The target is SufU, an Fe-S cluster assembly sulfur transfer protein from Mesoaciditogaceae.

Target sequence: MRDFSDLYAEIIMDHQKHPRNFGTLPIFDKEVQMTNSSCGDQISLQVKFEDGKIKDIKFKGMGCAISMASASVMTELLKGTDVNEAKRISSEFIEMVTNGKAPVDDLKDAQVFSGVSKYPMRVKCATLAWHAVQKALSD

Starting nanobody, numbered sequentially along the chain: DVQLVESGGGVVQPGGSLRLSCVASGYTYGILFIGWYRQAPGKEREKVAHILADGTTYYADSAKGRFTISRDESKNTVYLQMNSLRPEDTAAYYCRAFNLDRVKSYWGQGTLVTVSS

Backbone model:
């Protein structure tokens, strides 16, 4: 496996500094709010569906740098994705971060968070947005 | 914040050895890797080696077989042992830590290595 640690660091920092899909949707089909009581992170997620796909997705919230970066990566990866695939990809991310499972290729840039599994107190921060999207997709 | 202080640079003859030290202090929880980089005059900064939190190491091709990165966790110190030094190793050497918890890179001020006959 080639080591892209420098690239991964740059990707995570860019998403924290310049979060994608930050804001609100004028029209949405689902809205989810979630809180991580361990670190006080909060997320509000709005999703618009079309033809079984996530047509648009936006988030707002207050949180630590890792939760902001993770939410940004999540929205960028899942926008335009089939709902069932988005559920599967979200589950793969949560497994990678929580249990140290080797990342699947479908995670693309989200693979940069694989190191979080070594820091149990930050697992909930990194997964908050991904749990929020699973909730939005399961209702 | 993480503070990084490098030391151990100096002037050596070709074929000589130096050991660089990078002492980390402050908030070290969440450091994913600590690495050594170098920048020769007029050139871009390049990675030399790094060590991950789990101890896994990486070496650039120019360093393989000659340089060894290691860590002493009790001193929060990362070392770069440089053997068989060549004039092209002349550069300012910098230590970098990427802290995933802070989503931030931290750099030391650098230490100079000069290899000349």
């Amino acid at each position: 496996m080639r080591d892209f640690s420098d690239l991964y660091a740059e990707i995570i920092m860019d998403h924290q500094k310049h979060p994608r899909n930050f804001g609100t949707l004028p029209i949405f089909d689902k809205e989810v709010q979630m809180t991580n009581s361990s670190c006080g992170d909060q997320i509000s997620l709005q999703v618009k569906f079309e033809d079984g796909k996530i047509k648009d997705i936006k988030f707002k919230g207050m949180g630590c740098a890792i939760s902001m970066a993770s939410a940004s990566v999540m929205t960028e990866l899942l926008k335009g994705t089939d709902v069932n695939e988005a559920k599967r990809i979200s589950s793969e991310f949560i497994e990678m971060v929580t249990n140290g499972k080797a990342p699947v290729d479908d995670l693309k840039d989200a693979q940069v968070f694989s190191g979080v599994s070594k820091y149990p107190m930050r697992v909930k921060c990194a997964t908050l947005a991904w749990h929020a999207v699973q909730k939005a997709l399961s209702d | 914040d993480v503070q990084l202080v490098e030391s151990g640079g100096g002037v050596v003859q070709p074929g000589g050895s130096l050991r660089l030290s990078c002492v980390a202090s402050g908030y070290t929880y969440g450091i994913l890797f600590i690495g050594w980089y170098r920048q020769a005059p007029g050139k871009e900064r390049e990675k030399v080696a790094h060590i991950l939190a789990d101890g896994t190491t990486y070496y650039a091709d120019s360093a393989k077989g000659r340089f060894t990165i290691s860590r002493d966790e009790s001193k929060n110190t990362v070392y770069l042992q440089m053997n068989s030094l060549r004039p092209e190793d002349t550069a300012a050497y910098y230590c970098r830590a990427f802290n995933l918890d802070r989503v931030k890179s931290y750099w030391g001020q650098g230490t100079l290595v000069t290899v000349s006959s």

All structures and binding effects here are computed, not measured.

## Variant 1: Y29->M, L100->Y

Q: Would you label this variant a predicted gain, loss or neutral for binding?

A: Loss, against the starting design, our first template. In the template, Y29 in CDR1 packs against target Y119 and M121, and L100 in CDR3 rests on target I12, G115 and V116. The variant has no reliable pose. Removing one ring or crowding in another could be responsible.

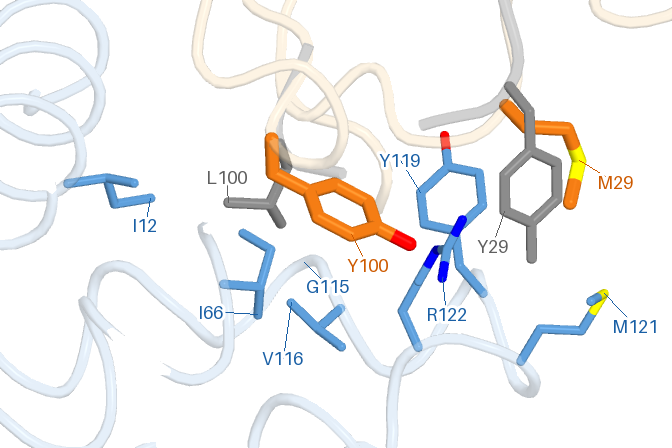
Y29->M and L100->Y near target I12, V116, Y119 and M121, with old side chains gray, new ones orange and target residues blue. In every panel, a dashed line is a polar contact in that particular model; the discussion ignores those that don't recur across predictions.

## Variant 2: Y29->D, L32->Y

Q: Could you tell me whether this pair is likely to hurt the interaction?

A: No, the predicted interaction stays about the same, and the template stands. D29 makes no stable contact, and binder L100 loses target I12. However, Y32 in CDR1 lies against target G115 and Y119, which leucine only grazed. One ring may compensate for the other.

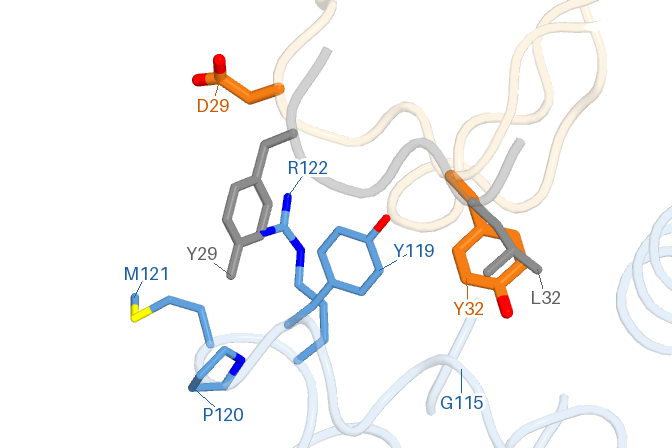
Y29->D and L32->Y beside target G115, Y119 and M121.

## Variant 3: Y29->W, G30->L

Q: Is this variant a weaker or stronger partner for the target?

A: Weaker, the prediction suggests. Both mutations add bulk to CDR1 near target Y119, where Y29 packed and G30 just brushed the surface. Without a dependable pose, crowding is only a guess.

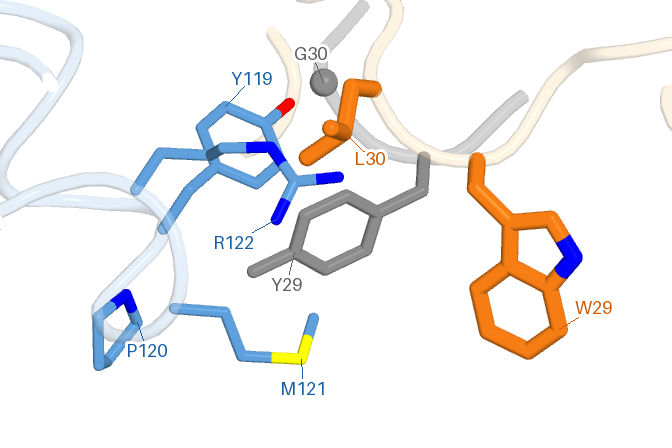
Y29->W and G30->L near target Y119 and M121.

## Variant 4: A53->L, K104->R

Q: Are these mutations expected to enhance or reduce affinity?

A: They are expected to enhance it, and both enter the template. A53 in CDR2 hardly reached target K118 and Y119, whereas leucine packs against both, plausibly suiting the lysine's hydrocarbon stem and the tyrosine's ring. R104 in CDR3 only skims target M13, as lysine did. The contacts point toward L53, though neither mutation is tested alone.

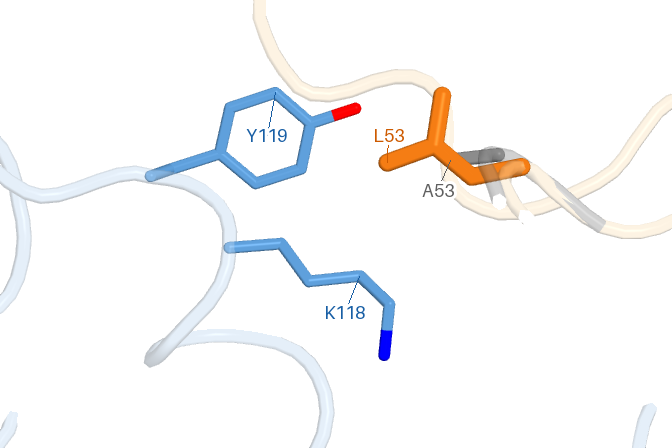
A53->L beside target K118 and Y119.

## Variant 5: F98->L, S105->N

Q: Is this a predicted gain, loss or neutral change for binding?

A: A large loss. In the template's CDR3, F98 covers target A9, I12 and M13, and S105 also touches M13. The variant cannot be placed with confidence. Leucine may cover this nonpolar helical surface less well than a ring, but asparagine could contribute too.

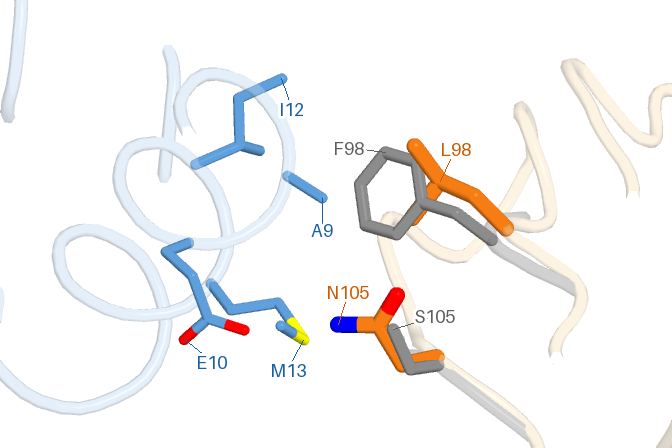
F98->L and S105->N, laid onto the earlier design's pose, near target A9, I12 and M13.

## Variant 6: I31->A, L100->Y

Q: Would you say these mutations are likely to hurt the interaction?

A: Yes, they are predicted to hurt it badly, leaving no trustworthy pose. I31 in CDR1 hydrogen-bonds to target Y119 through its backbone, which alanine could do in principle. Tyrosine at binder position 100 has now appeared in two losing variants, hinting that it fits poorly against target I12 and V116.

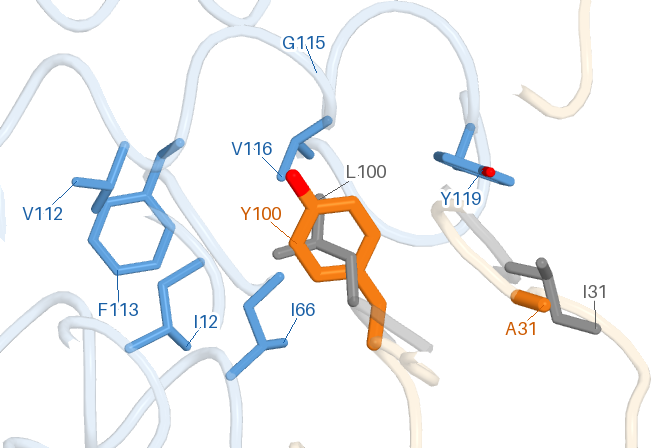
I31->A and L100->Y near target I12, V116 and Y119.

## Variant 7: F33->V, R102->E

Q: Does this pair make a weaker or stronger partner?

A: Much weaker, by prediction, with no convincing pose. F33 in CDR1 rested on target S5 and A9, which valine may be too short to reach. R102 in CDR3 scarcely met target A65, but reversing its charge could still matter.

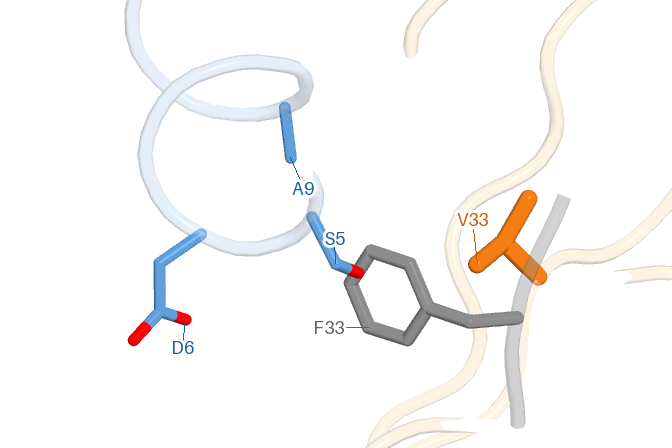
F33->V near target S5, D6 and A9.

## Variant 8: L100->I, D101->A

Q: Should we expect higher or lower affinity from this pair?

A: Much higher affinity is expected, and both CDR3 mutations join the template. I100 keeps target I12 and V116 but leaves G115. A101 still touches target R122, without aspartate's salt bridge, while binder Y29 stops packing on that arginine.

These lost contacts do not explain the gain. Perhaps isoleucine's branching fits better, or the salt bridge did not repay the cost of stripping water from aspartate.

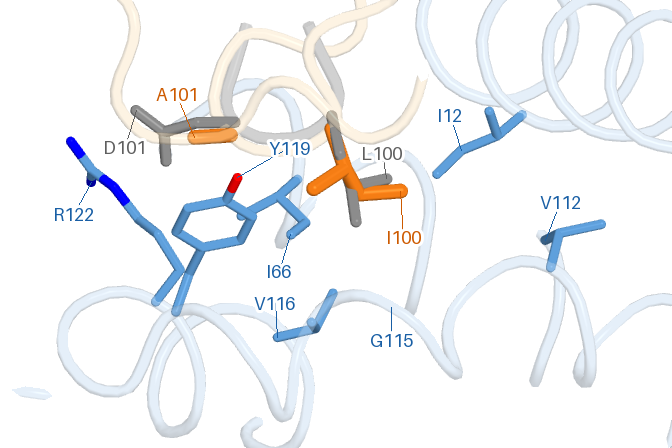
L100->I and D101->A near target I12, V116 and R122.

## Variant 9: Y29->W, A101->Y

Q: How would you label the predicted binding here: gain, loss or neutral?

A: Loss, and a large one. The template's Y29 now hydrogen-bonds to the backbone of target M121 as well as packing there, and A101 sits against target R122. No reliable pose emerges, so we can only suspect that one or both of the larger side chains lack room.

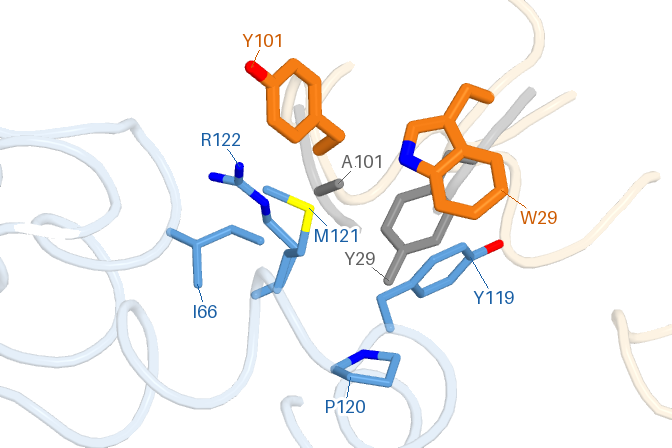
Y29->W and A101->Y near target Y119, M121 and R122.

## Variant 10: Y27->K, G30->I

Q: Could you say whether these CDR1 mutations are likely to hurt the interaction?

A: Yes, the prediction is far worse, and the pose is uncertain. Y27 and G30 only grazed target R122 and Y119, respectively, so lost contacts explain little. Lysine may repel the arginine, and isoleucine may restrict a backbone that glycine left free to bend.

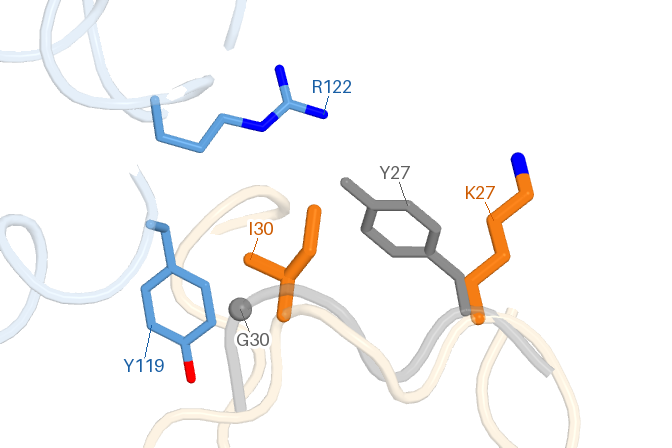
Y27->K and G30->I near target Y119 and R122.

## Variant 11: L52->E

Q: Is this variant a weaker or stronger partner for SufU?

A: Stronger, it appears from the prediction, so E52 enters the template. This CDR2 leucine hardly touched target S5. Glutamate sits near target D3, a like charge, while binder F33 and H50 lose packing on target A9 and D3, respectively. The gain belongs to this single mutation, but the contacts do not explain it.

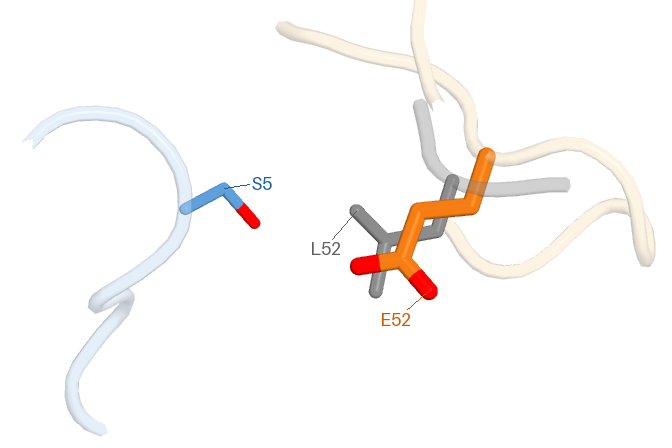
L52->E beside target S5.

## Variant 12: Y29->S, S105->L

Q: Is this pair expected to be affinity-enhancing or affinity-reducing?

A: It is expected to be strongly reducing. S29 hydrogen-bonds to target Y119 but gives up tyrosine's packing and its bond to target M121. CDR1 rearranges: G30 gains a backbone bond to target Y119, while I31 loses its own and L32 loses its packing there. L105 touches target M13, as serine did. The new polar contacts seem a poor substitute for the ring, although L105 may share the blame.

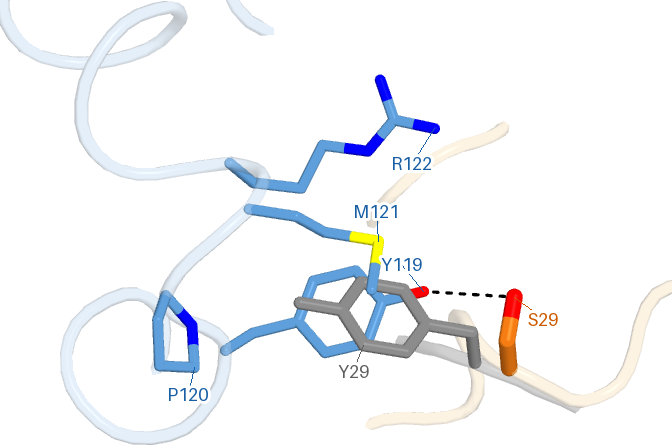
Y29->S near target Y119 and M121.

## Variant 13: G30->Q, L53->N

Q: Is the predicted effect on binding a gain, a loss or neutral?

A: A large loss. Q30 reaches target Y119 and hydrogen-bonds to R122. N53 bonds to target K118 and Y119 but gives up leucine's packing on K118, and binder E52 and D54 form salt bridges to that lysine.

Meanwhile, binder Y29 loses its packing on target Y119 and its bond to M121, and binder Y27 loses the hydrogen bond it now makes to target R122 in the template. The added contacts may cost more than they bring by displacing these tyrosines.

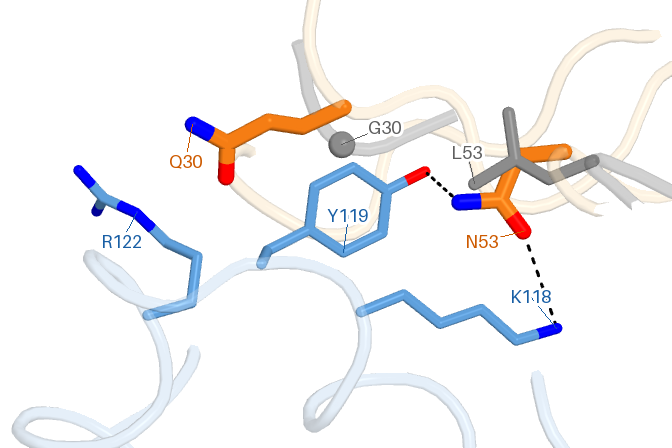
G30->Q and L53->N near target K118, Y119 and R122.

## Variant 14: Y27->F, T28->I

Q: May I ask whether this pair is likely to hurt the interaction?

A: No, the predicted interaction is about the same, and we keep the template. Lacking a hydroxyl, F27 loses the hydrogen bond to target R122 and only brushes it. Neither threonine nor isoleucine at binder position 28 holds a contact. That bond appears dispensable.

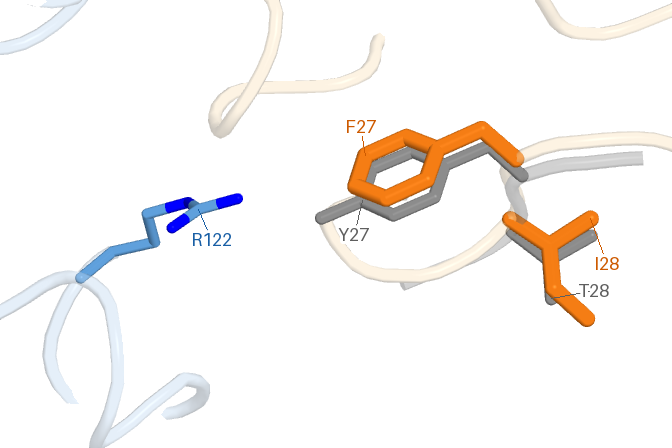
Y27->F and T28->I beside target R122.

## Variant 15: G30->D, I31->L

Q: Do these mutations give a weaker or stronger partner?

A: Weaker, as modelled. D30 forms a salt bridge with target R122, L31 keeps the backbone bond to target Y119, and binder E52 and D54 pair with target K118. Yet binder Y29 loses its hold on target Y119 and M121. As with Q30, replacing glycine accompanies a dislodged Y29, which may outweigh the new charge pairs.

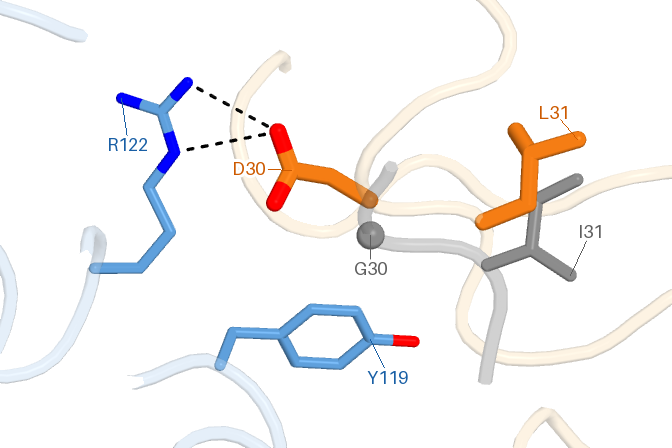
G30->D and I31->L near target Y119 and R122.

## Variant 16: Y29->D

Q: Is this mutation expected to enhance or reduce affinity?

A: It is expected to reduce it. Aspartate merely skims target Y119 and R122, giving up the ring's packing and the bond to the backbone of target M121. A new salt bridge from binder D54 to target K118 does not make up the difference. This isolates the value of Y29 and supports the idea that Y32 compensated in variant 2, albeit on an earlier template.

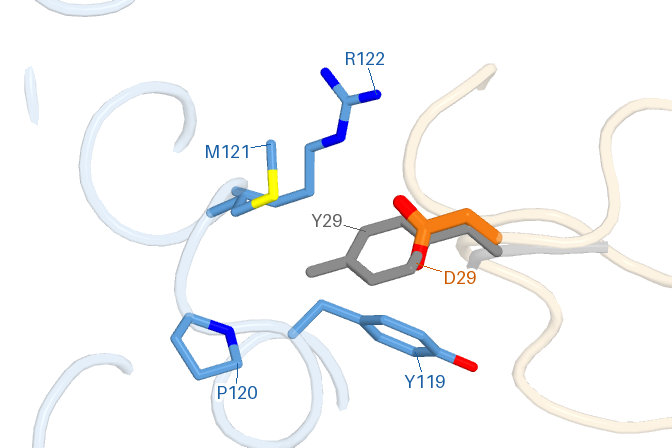
Y29->D near target Y119, M121 and R122.

## What the predictions favor

The best design is variant 11, carrying L52->E, A53->L, L100->I, D101->A and K104->R. Its modelled interface is confident, and its predicted binding is far better than the starting design's.

Final sequence: DVQLVESGGGVVQPGGSLRLSCVASGYTYGILFIGWYRQAPGKEREKVAHIELDGTTYYADSAKGRFTISRDESKNTVYLQMNSLRPEDTAAYYCRAFNIARVRSYWGQGTLVTVSS

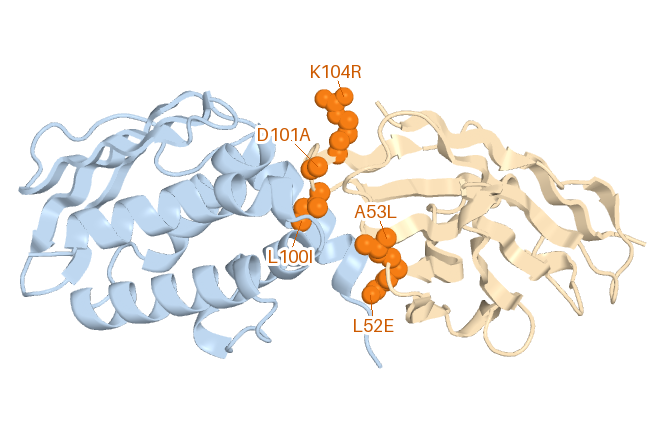
The final complex, with the target pale blue, the binder pale orange and the side chains changed from the start as orange spheres.

Around target Y119 and M121, the predictions favor tyrosine at binder position 29, glycine at 30 and leucine at 53, which also reaches target K118. Every variant replacing G30 does worse, though each carries a second mutation.

The target's nonpolar surface at A9, I12, M13, I66 and V116 is covered by binder F98, I100 and V103, with F33 nearby on target S5. Isoleucine at 100 is favored together with alanine at 101, beside target R122.

The acidic target residues D3, D6 and E10 meet binder K47 and R96 through salt bridges, and Y37 and H50 through hydrogen bonds, though no variant tests these positions. Glutamate at binder position 52 is favored for reasons that remain unclear.

The predictions argue against tryptophan at binder position 29, tyrosine at 100 or 101, and shrinking F33 or F98, all on evidence from paired mutations. They also argue against adding hydrogen bonds or salt bridges at the expense of Y29's packing.